# Shaping a nanobody against a DUF4440 domain-containing protein

This site on a DUF4440 domain-containing protein poses a mixed chemical problem. Hydrophobic side chains on helices and strands sit alongside charged residues and exposed backbone, so a binder has to cover greasy surface without stranding polar groups away from water. All structures and binding effects here are computed predictions, not experimental measurements.

Target: MSQSHTDKIQIEQLIEKYIAALNQSKAEGVVSLFTSDAVLIGADAPTVEGAEQLRAFFDHGFSLIKLEPKIDIDEIIFTGDFAFARSHSQVRVTVLQADQSHTEENRELFIFRKDGGEWKIARYMFNKVPPAH

Starting nanobody: QVQLVESGGGLVQPGGSLRLSCAASGFFISDYYMTWVRQAPGKGPEWIATILEDGIIYYADSTKGRFTISRDNAKNTLYLQMTSLKPEDTALYYCARAPYGLLLGFPFAYRGPGTQVTVSS

In silico complex, binder last:
């Protein structure tokens, strides 16, 4: 297997680990997939920078909701020690206090960096697919 | 630009009612999740209720049945109808444009300055 083919498989596996960590509602499991200097940009939320803020962000979120994403990768592009992916997702969101659920449609941009031979998420942005008008 | 301005707070006796308003400008509230949050002195923020863009509504257990969130899209205004008020409801109440899935990320990127509600005998 060529290095670029191996890297593609590793990125796909990293996204699958991200999905699994969200399903488990464990902030440590999610944050471990990010670089120590990672930046998260969510829709209508303050920018989240670094492992401590990421941990707090996911800890708080998991205290309120359960997330069950299905992420479809639209493209992956490699350049040196970086890669980026576009994706779209459907996420079942359960509001824990209400014991009720709804589905959200999201778009994502991942920027990955190879850190000590291991791919991790360095930058992550998502926003909601606007409803049809 | 994006602005949210609350009104309707004040002093009320236990068992009383108030309706809070949140006037929005710079965006259409019908396109976003909109939420009410309160913060009592010396405490962290407490989520109250969220209305999704499609009209789905979620309530926190502490105020469920007493508080009602609603909106008037034509006036671009969000409401919180509060009834059966208790001294523990005393807080600064503010509205916010909420991120996905009730990730009530404190602080919010877009929130109002709040309106004070004081429930006192």
């Amino acid at each position: 297997m060529s290095q670029s083919h191996t890297d593609k498989i590793q990125i796909e596996q990293l996204i699958e680990k991200y999905i699994a960590a969200l399903n488990q509602s464990k902030a440590e499991g999610v944050v471990s997939l990010f670089t120590s200097d990672a930046v998260l940009i969510g829709a209508d939320a303050p920018t989240v920078e670094g492992a401590e803020q990421l941990r707090a962000f996911f800890d708080h979120g998991f205290s309120l909701i359960k997330l069950e994403p299905k992420i479809d990768i639209d493209e992956i592009i490699f350049t040196g020690d970086f890669a980026f992916a576009r994706s779209h997702s459907q996420v079942r969101v359960t509001v824990l206090q209400a014991d009720q659920s709804h589905t959200e449609e999201n778009r994502e941009l991942f920027i990955f960096r190879k850190d000590g031979g291991e791919w991790k998420i360095a930058r992550y942005m998502f926003n909601k697919v606007p409803p049809a008008h | 630009q994006v602005q949210l301005v609350e009104s309707g707070g004040g002093l009320v006796q236990p068992g009383g009612s108030l309706r809070l308003s949140c006037a929005a400008s710079g965006f259409f509230i019908s396109d976003y999740y909109m939420t009410w949050v309160r913060q009592a002195p010396g405490k962290g923020p407490e989520w109250i209720a969220t209305i999704l863009e499609d009209g789905i509504i979620y309530y926190a257990d502490s105020t469920k049945g007493r508080f009602t969130i609603s909106r008037d899209n034509a006036k671009n205004t969000l409401y919180l109808q509060m009834t059966s008020l208790k001294p523990e409801d005393t807080a600064l109440y503010y509205c916010a444009r909420a991120p996905y899935g009730l990730l009530l990320g404190f602080p919010f990127a877009y929130r109002g300055p709040g309106t004070q509600v004081t429930v006192s005998s």

Numbering runs sequentially along each chain, without an antibody scheme. Every swap is in the nanobody, and each trial is compared with the current lead, the best design so far.

## 1. Y100N and L102F

In CDR3, Y100 rests against target A43, E104, N106, F126 and K128, while L102 only grazes target I65. Computed binding goes up, and both swaps are kept. N100 hydrogen-bonds to target N106 and the E105 backbone, and F102 meets target V95 and H102. Either better polar pairing or added burial could be responsible.

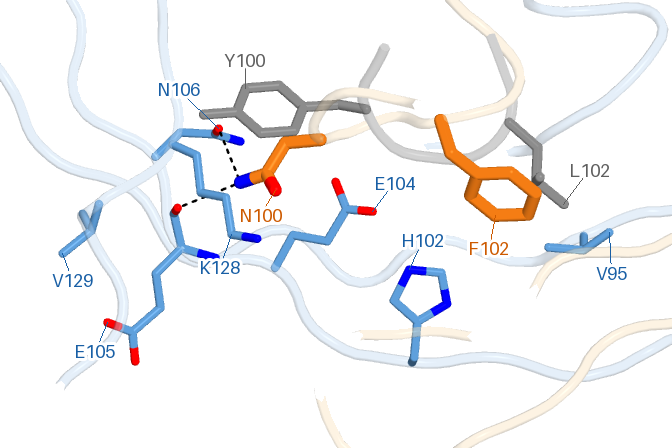
Y100N and L102F near target V95, H102, E105 and N106, with old side chains gray, new ones orange and target residues blue. In every panel, a dashed line is a polar contact in that particular model; some don't hold up in repeat predictions, and the text doesn't count them.

## 2. L52D, Y58R and Y59H

In CDR2, L52 touches target H102 and Y59 brushes target A98. Y58 covers target V95, A98, Q100 and H102, hydrogen-bonding to S101 and H102. This is a far poorer predicted binder, so the current lead stays. No reliable pose emerges, though charging two packing positions is a plausible cause.

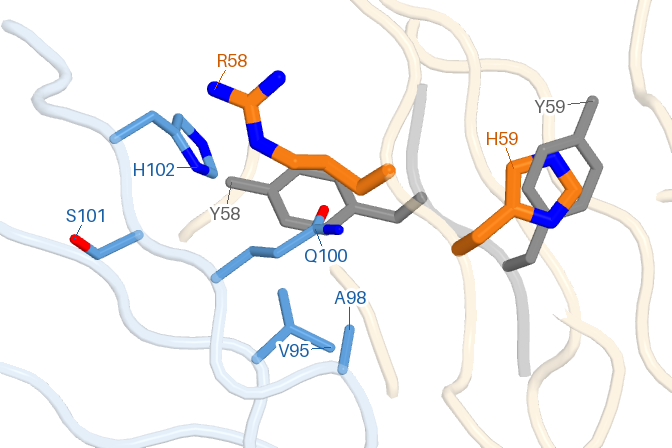
Y58R and Y59H with target V95, A98, Q100, S101 and H102.

## 3. Y33K

Y33 in CDR1 lies against target E104 and hydrogen-bonds to it. The swap is predicted to boost binding and carries forward. K33 forms a salt bridge with E104 and also reaches target H102. Giving that carboxylate a positive partner probably helps in this pose.

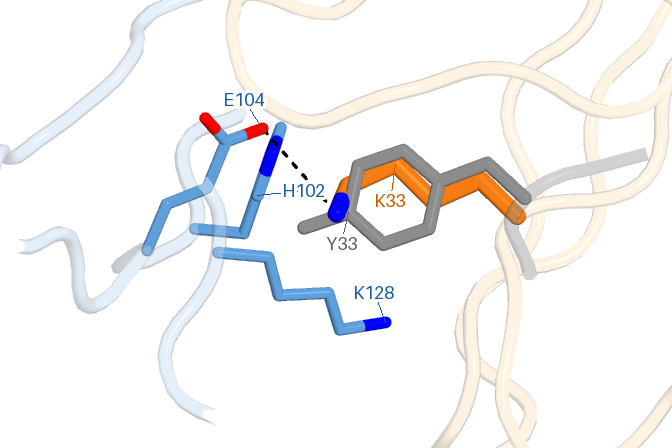
Y33K beside target H102, E104 and K128.

## 4. L104V

L104 in CDR3 contacts the target helix at F57 and G61. Computed binding is essentially unchanged, and leucine stays. V104 touches target L64 instead, while binder L103 loses target L64 and I65. The position seems to tolerate a smaller hydrophobic side chain.

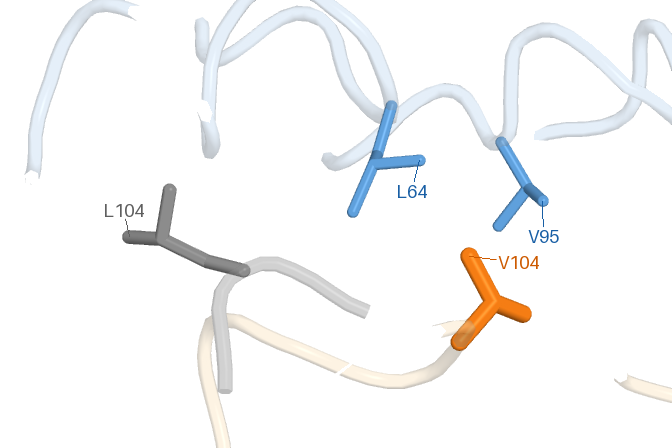
L104V near target L64 and V95, with the old binder laid onto the new pose.

## 5. I57A and Y58F

I57 in CDR2 hardly reaches target Q100, whereas Y58 both packs along that stretch and hydrogen-bonds to target S101 and H102. Predicted binding holds about level, and neither swap is adopted. F58 keeps the ring's packing without the hydrogen bonds, suggesting that the hydroxyl is dispensable in this background.

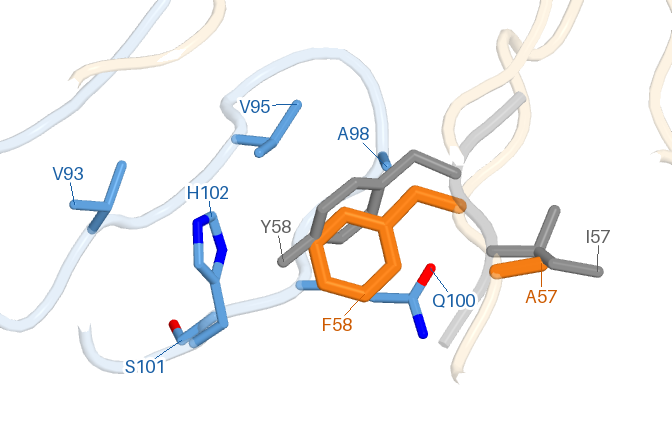
Y58F and I57A alongside target V95, A98, Q100 and H102.

## 6. N100Y

This reversion replaces the CDR3 asparagine that hydrogen-bonds to target N106 and the E105 backbone. Computed binding goes down, so N100 remains. Tyrosine still bonds to N106 and reaches target F126, but the backbone bond disappears. The small amide apparently suits this polar stretch better.

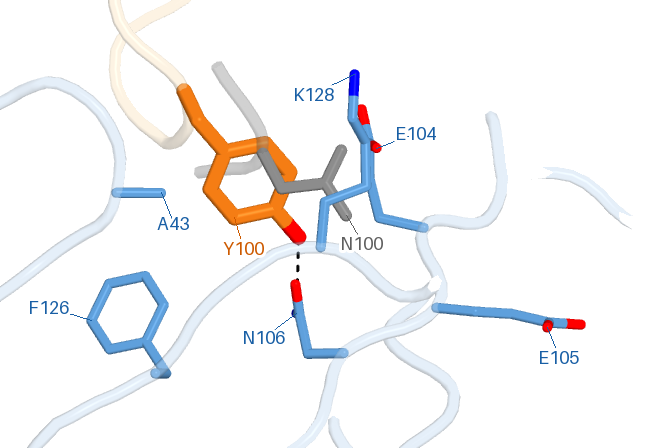
N100Y among target E104, E105, N106, F126 and K128.

## 7. Y58H, Y59K and G105F

In CDR2, Y58 covers target V95, A98, Q100 and H102, and Y59 skims target Q97 and A98. G105 in CDR3 has no consistent contact. The variant is a better predicted binder and becomes the current lead.

H58 retains target Q100 and H102, including a hydrogen bond to H102, and the K59 backbone bonds to Q100. F105 lies across target F57, H60, G61 and L64. Covering that largely hydrophobic helix face is an attractive explanation, but no swap is isolated here.

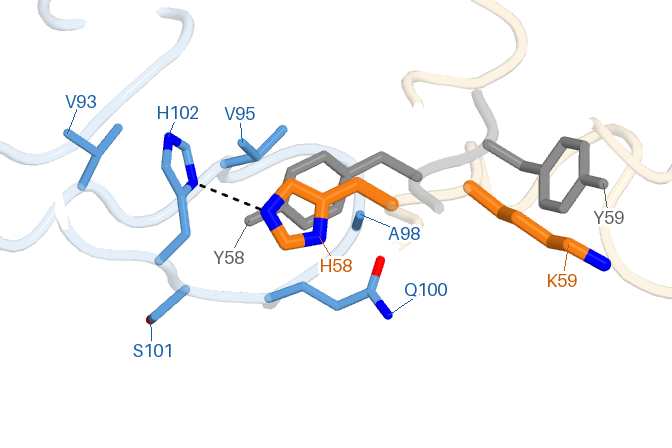
Y58H and Y59K near target V95, Q100, S101 and H102.

## 8. L52Y

L52 in CDR2 sits against target H102. Computed binding drops sharply, and leucine is retained. Y52 still touches H102, but binder H58 loses both its packing and its hydrogen bond there. The bulkier ring probably crowds its neighbor off their shared partner.

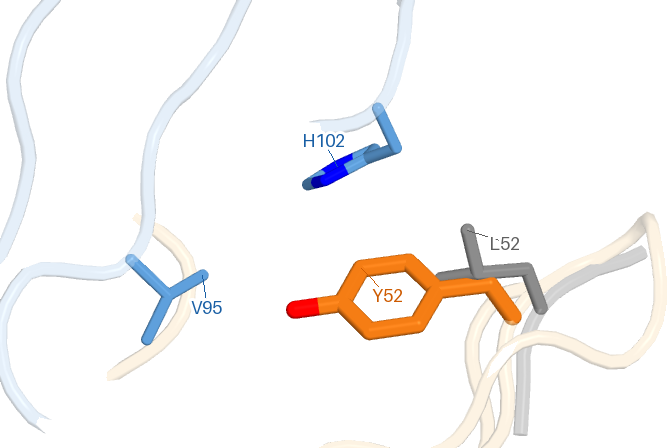
L52Y next to target V95 and H102.

## 9. L52N, P99Y and L103Q

L52 contacts target H102. In CDR3, P99 leans on target D44 and L103 lightly touches target V95 and H102. Together the swaps are predicted to diminish binding greatly, and all are dropped. Without a dependable pose, lost hydrophobic surface and lost proline rigidity are only possible explanations.

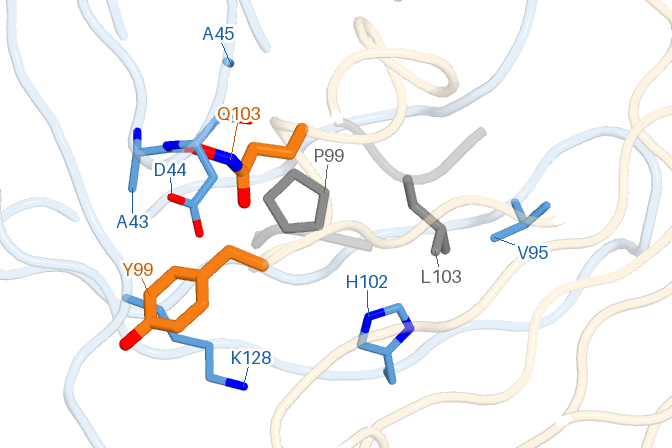
P99Y and L103Q with target A43, D44, V95 and H102.

## 10. Y32F, H58D and F105I

Y32 in CDR1 grazes target K128, H58 engages target Q100 and H102, and F105 spans the target helix. The result is a much poorer predicted binder, leaving the current lead in place. D58 makes only glancing contacts, and I105 keeps target F57 and H60 but misses G61 and L64. Reduced coverage of both patches likely contributes.

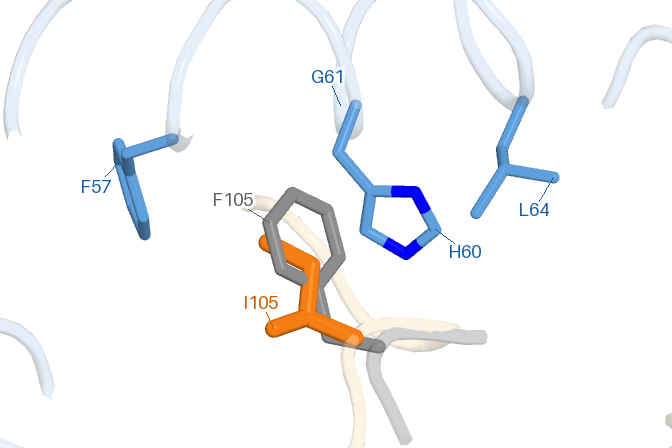
F105I against target F57, H60, G61 and L64.

## 11. F28L, R97H and F105N

F28 in CDR1 scarcely meets target H133. In CDR3, R97 forms a salt bridge with target D44 and F105 covers the helix. Computed binding falls steeply, and nothing carries forward. The model finds no trustworthy pose. Histidine is shorter than arginine and mostly neutral, and asparagine is polar, so both the salt bridge and the helix packing may suffer.

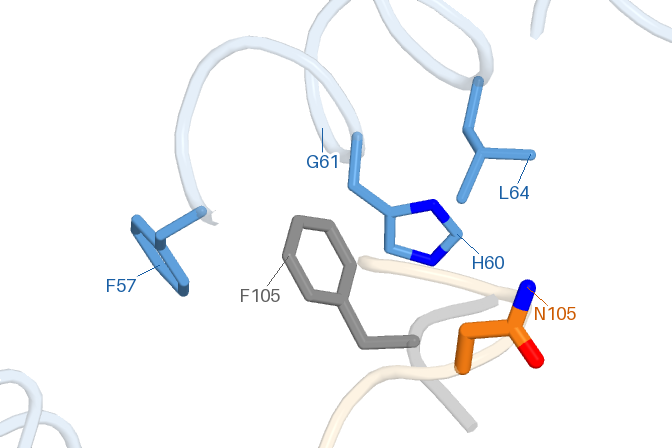
F105N near target F57, H60, G61 and L64, with the variant laid onto the earlier design's pose.

## 12. E53V, H58S and N100L

E53 in CDR2 pairs with the charge of target K128. H58 hydrogen-bonds to target H102, and N100 to target N106 and the E105 backbone. Predicted binding is far weaker, so the set is discarded. The pose is too uncertain to read, but valine and leucine side chains cannot supply the polar interactions they replace, which may explain the loss.

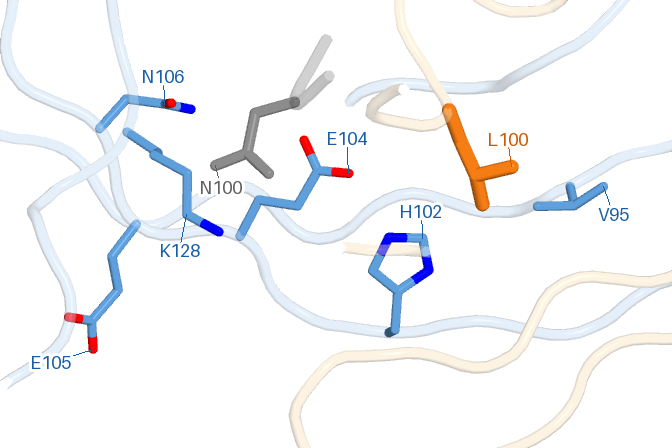
N100L near target E104, E105, N106 and K128, with the variant superimposed on the earlier design's pose.

## 13. H58F

H58 rests on target Q100 and H102 and hydrogen-bonds to the latter. The swap is predicted to diminish binding and is not kept. F58 adds contact with target V95 and S101 but cannot make that bond, and binder K59 loses its backbone bond to Q100. Polar contacts seem to matter more in this background than in trial 5.

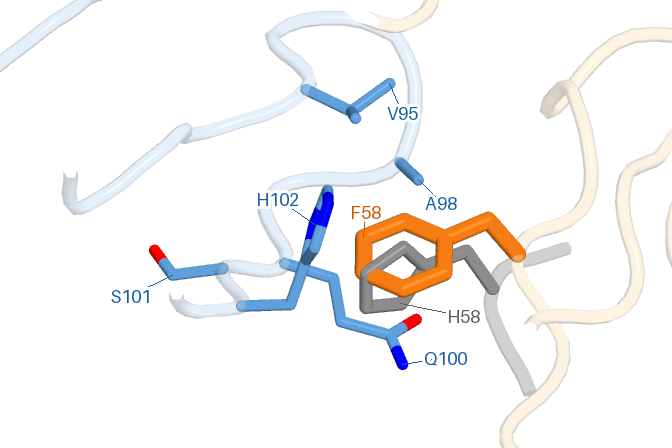
H58F beside target V95, Q100, S101 and H102.

## 14. G101D and F102Y

In CDR3, G101 bonds through its backbone to target E104, and F102 now nestles among target G42, A45, F57 and F126. Computed binding goes down heavily, and the current lead stands. D101 puts a negative charge beside E104, Y102 contacts target F57 and I65, and binder N100 loses its bond to the target backbone. Charge repulsion and a hydroxyl in greasy surroundings are both plausible penalties.

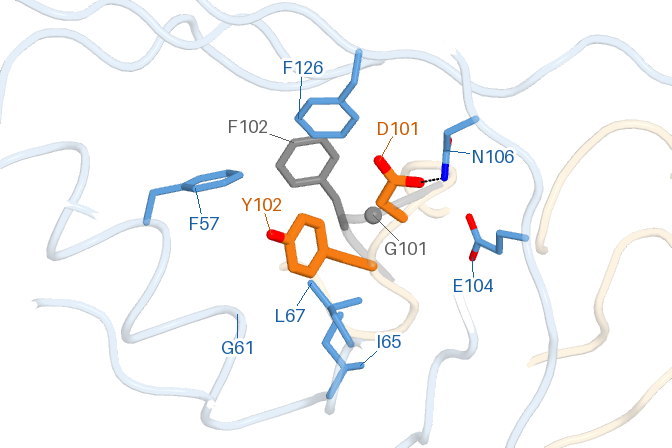
F102Y and G101D among target F57, I65, E104 and F126.

## 15. K33Y, H58F and G101L

K33 forms a salt bridge with target E104, G101 bonds to the same residue through its backbone, and H58 engages target Q100 and H102. The combination is a better predicted binder, and all three swaps are kept.

The pose shifts. L101 preserves the backbone bond while packing against target V93, V95 and E104. Y33 hydrogen-bonds to E104 and touches target K128, and F58 covers target V95, Q100, S101 and H102. Earlier single swaps favored K33 and H58, so the leucine's burial may drive the gain, although the new pose could also change what those positions prefer.

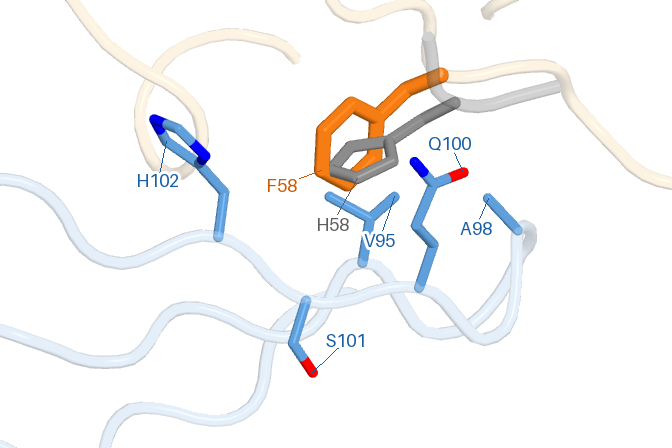
H58F with target V95, A98, Q100, S101 and H102.

## The resulting design

The trial 15 design is the overall best, a far better predicted binder than the start, with a confidently modelled interface. It carries Y58F, Y59K, Y100N, G101L, L102F and G105F.

Final nanobody: QVQLVESGGGLVQPGGSLRLSCAASGFFISDYYMTWVRQAPGKGPEWIATILEDGIIFKADSTKGRFTISRDNAKNTLYLQMTSLKPEDTALYYCARAPNLFLLFFPFAYRGPGTQVTVSS

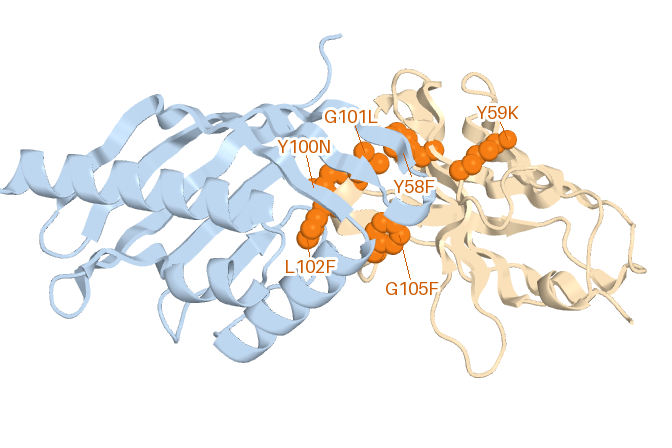
The whole final complex, with the target pale blue, the binder pale orange and side chains that differ from the start as orange spheres.

## What this target wants from a binder

The predictions favor a hydrophobic CDR3 bordered by matched polar groups. In the final pose, binder L101 covers target V93 and V95, while binder F102, L103, F105 and F106 spread over the helix bearing target F57 and L64 and the nearby strands. At binder position 100, asparagine is preferred to tyrosine, at least before the pose shifts.

Around that core, binder R97 pairs with target D44 and binder E53 with target K128, though neither is tested alone. Binder position 33 offers target E104 a hydrogen-bond donor or positive charge. Near target H102, the models favor leucine at binder position 52 and a ring at 58, with the best ring depending on context.

The clearest thing to avoid is a bulky tyrosine at binder position 52. Combined swaps also argue against an acid beside target E104, against removing the salt bridges to target D44 and K128, and against charged or small polar replacements for the packing residues at binder positions 52, 58 and 105.